Fitting an antibody to a Lachnospiraceae sigma factor

A lone histidine sits on a helix in the site this antibody faces, a few residues past a run of glutamates. It belongs to our target, a sigma-70 family RNA polymerase sigma factor from Lachnospiraceae, possibly just one domain of the full protein. The binder is an antibody Fv. All the structures here are modeled, so every effect on binding is a prediction rather than a measurement.

The target sequence: MGNNKEIQRQQYNRTVTMLKQYRDAQFFIQHTTDEESRQRTEAAVQHITAALEEIQRRRQQAEREEEYTALHMYYMQGYTYEQIEKELNTGKDTPRRWITAAVKELAVMVYGIE

The starting antibody: VH: QVQLVQSGAEVKKPGSSVKVSCKASGGILIYHIYSWVRQAPGQGLEWMGWIKLLFRRTNYAQKFQGRVIITADESSNTAYMELNSLKSEDTAVYYCAKEILFGSDDGKSSHTGALDIWGQGTMVTVSS VL: DIVLTQTPLSLPVSLGDQASISCRSSQSLLNSDGDNVLHWYLQKPGQSPKLLIYKASNRFSGVPDRFSGSGSGTDFTLKISRVEAEDLGVYFCSQGIQKSQITFGAGTKLELK

Modelled complex:
Amino acid sequence: MGNNKEIQRQQYNRTVTMLKQYRDAQFFIQHTTDEESRQRTEAAVQHITAALEEIQRRRQQAEREEEYTALHMYYMQGYTYEQIEKELNTGKDTPRRWITAAVKELAVMVYGIE
Amino acid sequence: QVQLVQSGAEVKKPGSSVKVSCKASGGILIYHIYSWVRQAPGQGLEWMGWIKLLFRRTNYAQKFQGRVIITADESSNTAYMELNSLKSEDTAVYYCAKEILFGSDDGKSSHTGALDIWGQGTMVTVSS
Amino acid sequence: DIVLTQTPLSLPVSLGDQASISCRSSQSLLNSDGDNVLHWYLQKPGQSPKLLIYKASNRFSGVPDRFSGSGSGTDFTLKISRVEAEDLGVYFCSQGIQKSQITFGAGTKLELK
């Protein structure tokens, strides 16, 4: 169904946004005085944190650790794809493919299947 | 462009402990595997163990199991090797070294133990 | 445990000579990816070891063309086509095929006659 592909794209993009904001969301939780906002943000952060830990576990178990390393370099430390390619001695576009696949898995863990 | 700078030489008595530091610059410590390798005077190289911080894992050579502790402090980008119950045969230069990572296109990790960047070494002398 | 045996232990040369150093492994170093997990280092007096060759035959960045590595399985060779003064020192082979375990050969001292 074409509708399912559009929902998957939207969930992917929301996951990307959440990953980019992850560290700022953690700061907000620790410093806000708005209890309702804290609880909502905390629930979202806890969910994505659990999903990230599961991806790390899966990649380690599959002996594909570099896929998680690339994800962490890109979203947590702001490395560019080119920097990751050089650091991990990969082919061109390999980190982009790894990171895209991992984010698709994360999106399912966070938003479920339609 | 990763550079490894180690702490200075130490003189220790038998039965004591030593903790050698290895500060990484030009890269982020958590993404690399760091090995510790020692060399007694006039002798060859002896691998002691490694740390992979991102996955919270260490591995030690059987000879050093129970005496060596390898740790890292992410905030200071520094790895540490602590060797306990020192004996005179532990007199050696201690090196930290970074392992090359090879990421294949299918995502398999291929860390081969190839050590591309070495610290300058730390002489530890154990004498009564 | 994998034992690496280097020969010779001492290799006297004149500058300009070709030099050949052997490393023999007690077990195959060929992994499932088809890579020979054998590396070569040079340690000059008073210095840290420096990587020359990784995975049997790949020259590390900045290593001159006069260095070449060859071999597969259990038998490996490092060759220097024309020895220069800066090439003098102790050469070590190492292996890492058993993931997270590294062993070294005893070393080969390349020295002037």

Numbering runs sequentially along each chain. Antibody residues carry a VH or VL label, and all others belong to the target.

The histidine is His72. In the starting model, VH Tyr31 in CDR-H1 and VH Leu54 in CDR-H2 both rest against it. CDR-H2 also meets Gln56, Gln60 and Glu65, while CDR-H3 reaches from Glu63 and Glu66 across to Leu88, Asn89 and Thr94. VL Lys99 adds a salt bridge to Glu63. Each variant is made from the best design so far, which we call the parent.

We begin with VH Asp105Glu in CDR-H3, whose affinity is estimated to be close to the parent's. The aspartate hydrogen-bonds to Thr94, whereas the glutamate, one carbon longer, finds no lasting partner. VH Ser109 also loses its hydrogen bonds to Glu63 and Glu66, while VH Leu101 picks up contact with Leu88. The gain may offset the losses, or these bonds may count for little. The parent stays.

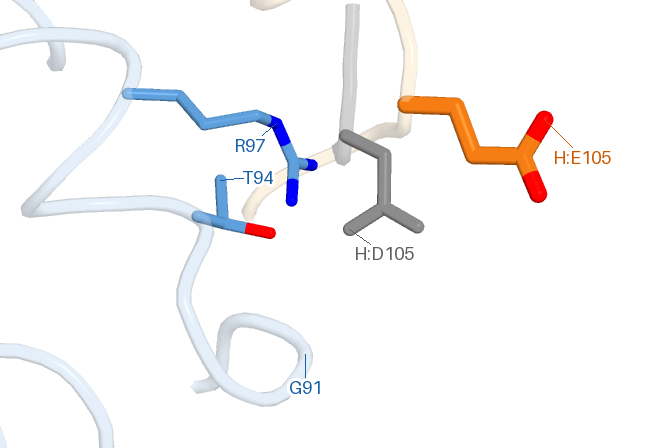
VH Asp105Glu near the target's Gly91, Thr94 and Arg97, with the old side chain gray, the new one orange and target residues blue. Throughout, dashed lines are the polar contacts of just the one model drawn; the text counts only contacts that most of the models share.

What VH Ile28Asn/Ile30Tyr does to predicted binding is leave it about as is. In CDR-H1, VH Ile28 lies against Gln77 and Tyr79, and the polar asparagine only grazes Tyr79. Meanwhile, the tyrosine at VH 30 settles against His72, which the isoleucine hardly reached. VH Ser109 loses its backbone bond to Glu63. This could be an even trade, but the pair cannot be separated, and neither mutation is kept.

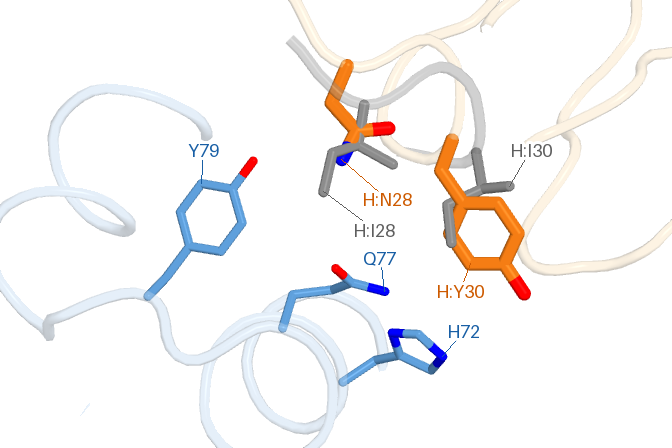
VH Ile28Asn/Ile30Tyr with the target's His72, Gln77 and Tyr79.

Computed against the parent, VH Tyr31Pro/Ser104Phe comes out negative for binding. The model cannot place this variant reliably, so only the old contacts can guide us. VH Tyr31 nestles among Thr69, His72, Met73, Gln77 and Tyr79, and hydrogen-bonds to both the side chain and backbone of His72. Proline has neither its reach nor its hydroxyl. That makes it a natural suspect, though the bulky phenylalanine could also be responsible, since VH Ser104 lies just within reach of Thr94 and Trp98. We drop both.

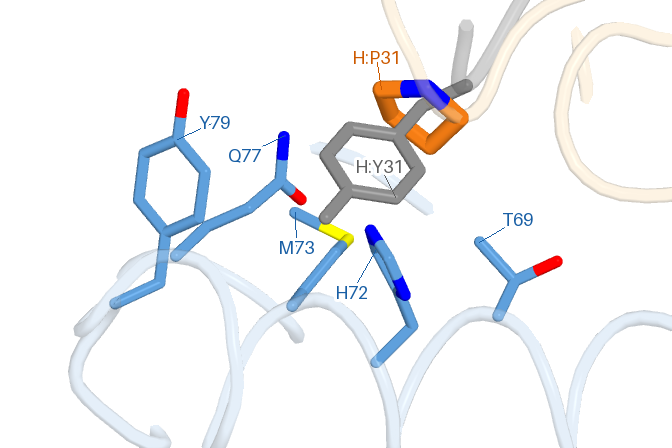
VH Tyr31Pro with the target's Thr69, His72, Met73, Gln77 and Tyr79.

With VH Gly107Asp, predicted affinity decreases. This CDR-H3 glycine skims Trp98 and the stretch from Glu63 to Glu67. The aspartate gains a salt bridge to Arg97 and a hydrogen bond to Trp98, and VH Ser109 changes how it bonds to the Glu63 backbone. Those contacts look attractive and do not explain the decline. One possibility is that another negative charge is costly so near the target's glutamates. The glycine stays.

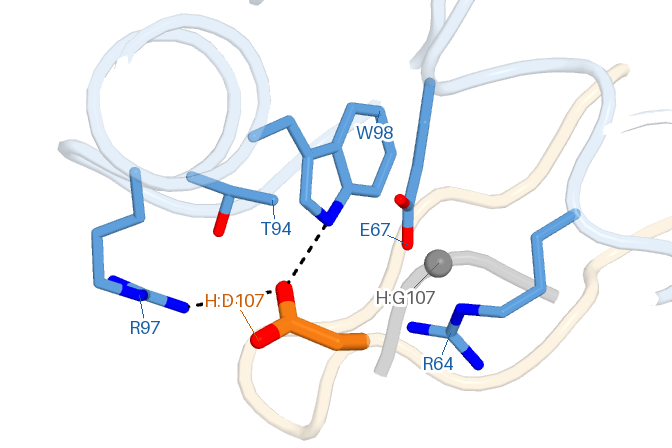
VH Gly107Asp with the target's Arg64, Glu67, Thr94, Arg97 and Trp98.

In our computational screen, VH Arg57Asn/Ser109His is predicted to weaken binding. VH Arg57 in CDR-H2 leans on Gln60, which the shorter asparagine scarcely reaches. The histidine at VH 109 touches Glu66 but gives up the serine's hydrogen bonds to that residue and to the Glu63 backbone. VH Asp105 gains a salt bridge to Arg97. Losing a positive charge near an acidic surface could hurt, as could the bulkier residue in CDR-H3. Neither mutation goes forward.

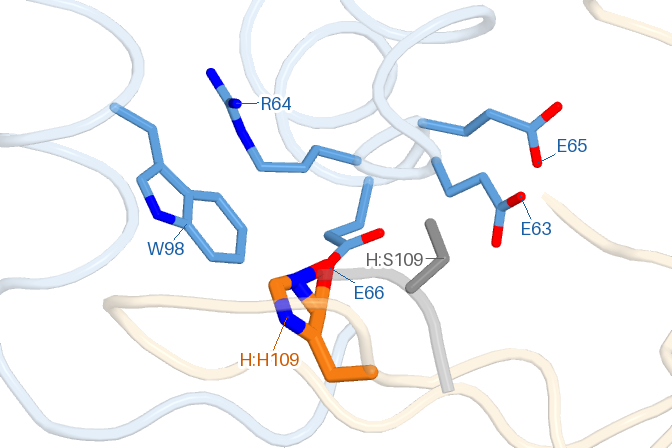
VH Ser109His with the target's Glu63, Arg64, Glu65, Glu66 and Trp98.

The affinity of VH Phe102Ser/Gly107Ala is estimated to be lower than the parent's. No dependable binding geometry emerges for it. In the parent, the ring of VH Phe102 covers Asn89, a surface that serine is too small to replace. The alanine adds a methyl group where the loop passes close to the target. The blame could lie with either, and both are discarded.

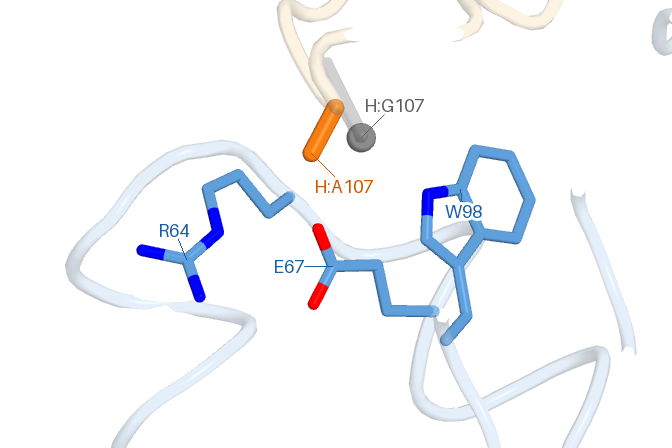
VH Gly107Ala with the target's Arg64, Glu67 and Trp98.

What VH Thr58Ile/Leu115Phe does to binding, in the model, is strengthen it. Neither position, in CDR-H2 and CDR-H3 respectively, holds a steady contact with the target before or after, so direct contacts offer no explanation. Larger hydrophobic side chains might help support the loops from within the antibody, but that is a guess. The pair becomes the new parent. In its model, VH Arg57 forms a salt bridge with Glu65, and VH Lys52 forms one with Glu66.

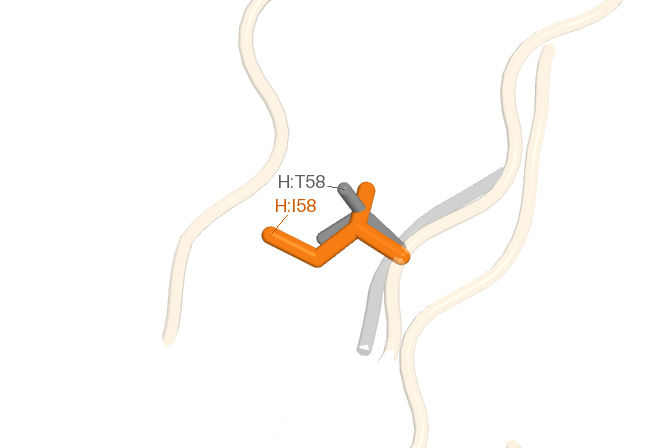
VH Thr58Ile, with no target residue near enough to be drawn.

Compared with this parent, VH Leu101Val computes as flat for binding. The CDR-H3 backbone keeps its hydrogen bond to Asn89, and the shorter, branched valine adds contact with Glu66 and Leu88. That extra packing apparently buys little, so the mutation is not adopted.

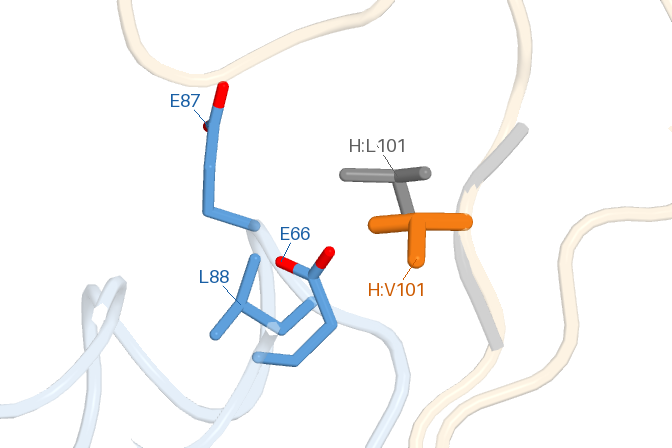
VH Leu101Val with the target's Glu66, Glu87 and Leu88.

For VH Lys108Ile, predicted affinity falls sharply. The lysine in CDR-H3 only brushes Arg64, and the isoleucine only brushes Glu63. Elsewhere, however, VH Lys52 loses its salt bridge to Glu66 and VH Ser109 loses its packing against the same residue. The lysine may matter through longer-range attraction to the glutamates, or the branched isoleucine may distort the loop. A residue can evidently be important while making very little contact. We keep the lysine.

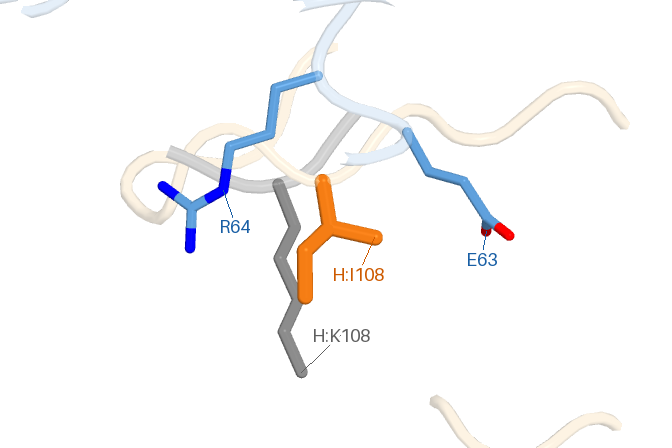
VH Lys108Ile with the target's Glu63 and Arg64.

Our screen predicts that VH Arg57Lys/Gly107Ser leaves binding essentially unchanged. Lysine preserves the salt bridge to Glu65, and the serine makes no persistent contact. Around them, VH Asp105 switches from Thr94 to Trp98, VH Lys52 trades its Glu66 salt bridge for packing on Glu65, and VH Ser110 bonds to Glu66 as VH Ser109 lets go. Either basic residue seems acceptable at VH 57, and VH 107 seems able to take a small neutral side chain. The same lost VH Lys52 bridge also looks insufficient to explain the previous drop. The parent stands.

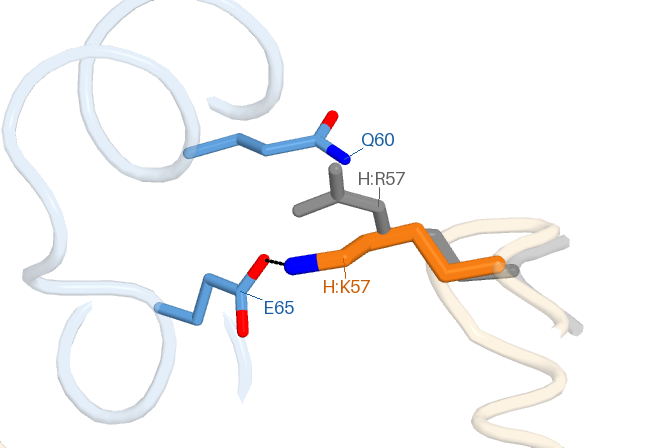
VH Arg57Lys with the target's Gln60 and Glu65.

The VH Leu101Thr variant's affinity is estimated to be higher than the parent's. Threonine retains the backbone hydrogen bond to Asn89 and packs against Glu66 and Leu88, just as valine does. The two have nearly the same shape, so the difference probably lies in the hydroxyl. It may suit the charged surroundings of Glu66 better than a methyl group, although no new hydrogen bond to the target appears. This variant becomes the parent.

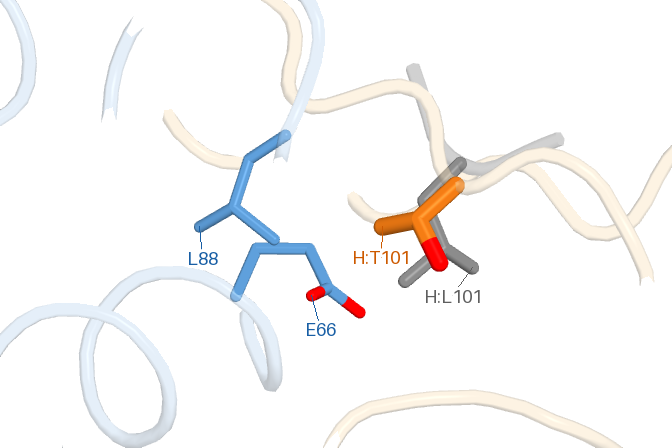
VH Leu101Thr with the target's Glu66 and Leu88.

What VH Phe55Arg is expected to do to binding is weaken it. The phenylalanine in CDR-H2 fits among Gln56, Gln60, Glu65 and Tyr68. Arginine replaces that packing with a salt bridge to Glu65 and a hydrogen bond to the Gln60 backbone, and the antibody docks differently. A complementary charge appears to be a poor substitute for a ring in this spot. The phenylalanine remains.

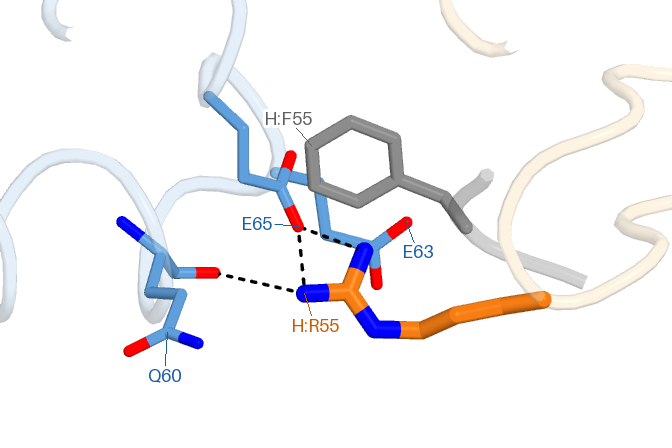
VH Phe55Arg, with the old binder laid onto the new pose, beside the target's Gln60, Glu63 and Glu65.

The computed outcome for VH Thr101Asp against the parent is negative for binding. Aspartate keeps the Leu88 contact and the backbone bond to Asn89, but puts its negative charge beside Glu66. VH Lys52 loses its bridge to that glutamate, and VH Phe102 slips off Asn89. Charge repulsion is the likely cause, suggesting that this position welcomes polarity but not an acid. Threonine stays.

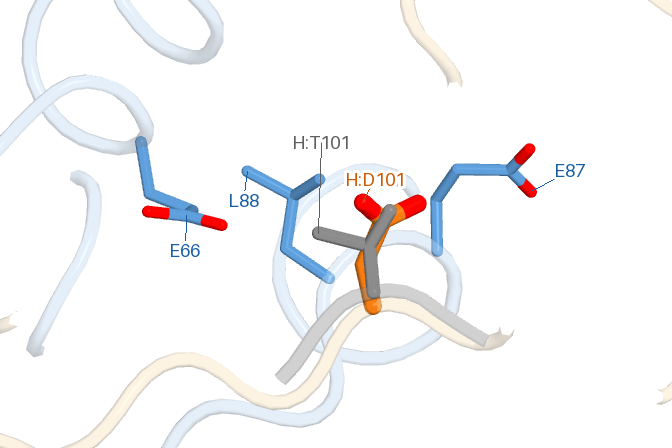
VH Thr101Asp with the target's Glu66, Glu87 and Leu88.

With VH Asp106Ser, modeled affinity increases. The aspartate's backbone hydrogen-bonds to Arg64, while the serine has no stable contact with the target. Over in CDR-H1, VH Tyr31 regains its contact with Tyr79. Removing a negative charge from a loop that faces so many glutamates may be worth more than the lost bond. We carry the serine forward in the new parent.

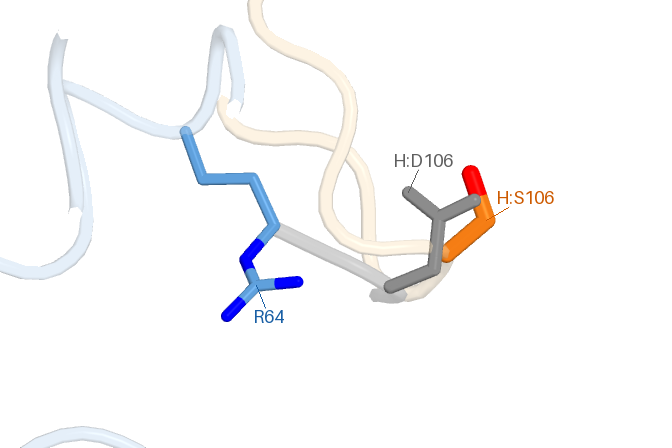
VH Asp106Ser with the target's Arg64.

In the computational screen, VH Ile28Val is predicted to leave binding about where it is. Valine still rests on Gln77 and Tyr79, so the isoleucine's extra carbon seems dispensable. VH Arg57 loses some packing against Glu65, with no evident cost. The parent is retained.

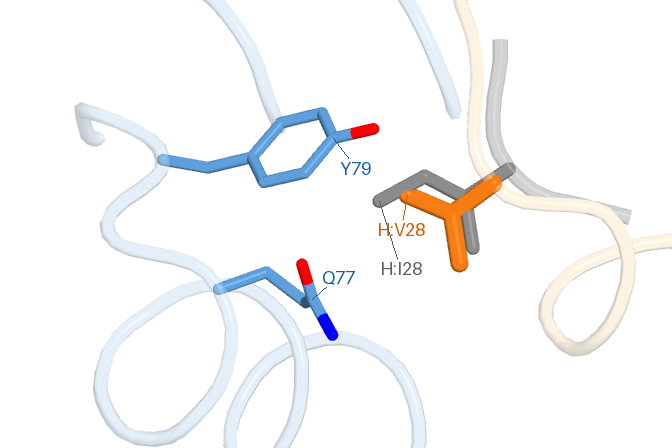
VH Ile28Val with the target's Gln77 and Tyr79.

The best design overall carries VH Thr58Ile/Leu101Thr/Asp106Ser/Leu115Phe. It is predicted to bind far better than the starting antibody, and its interface is modeled with confidence.

Its sequence: VH: QVQLVQSGAEVKKPGSSVKVSCKASGGILIYHIYSWVRQAPGQGLEWMGWIKLLFRRINYAQKFQGRVIITADESSNTAYMELNSLKSEDTAVYYCAKEITFGSDSGKSSHTGAFDIWGQGTMVTVSS VL: DIVLTQTPLSLPVSLGDQASISCRSSQSLLNSDGDNVLHWYLQKPGQSPKLLIYKASNRFSGVPDRFSGSGSGTDFTLKISRVEAEDLGVYFCSQGIQKSQITFGAGTKLELK

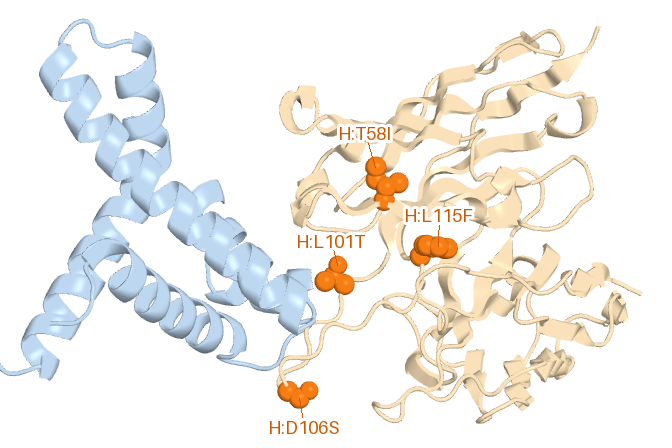
The final complex, with the target pale blue, the antibody pale orange and the side chains that differ from the start as orange spheres.

For this target, the predictions favor aromatic and hydrophobic side chains on the helical surface. Keep tyrosine at VH 31 against His72, leucine at VH 54 beside it, and phenylalanine at VH 55 between Gln60 and Tyr68. Isoleucine or valine serves at VH 28. VH His32 bonds to Glu87, and VH Phe102 and the VH Gly103 backbone hold the Leu88 and Asn89 region. Of all these, only VH 55 and VH 28 are tested by single mutations.

Around the glutamates, the models prefer basic or neutral residues: lysine at VH 52 and VH 108, arginine or lysine at VH 57, threonine at VH 101, serine at VH 106 and VH 109, and glycine or serine at VH 107. VH Asp105 can stay, facing Gly91 and Thr94, and the VH Ile58 and VH Phe115 pair is favored away from the interface. The changes to avoid are an acid at VH 101, 106 or 107, a hydrophobic replacement for VH Lys108, and trading the ring of VH Phe55 for a salt bridge.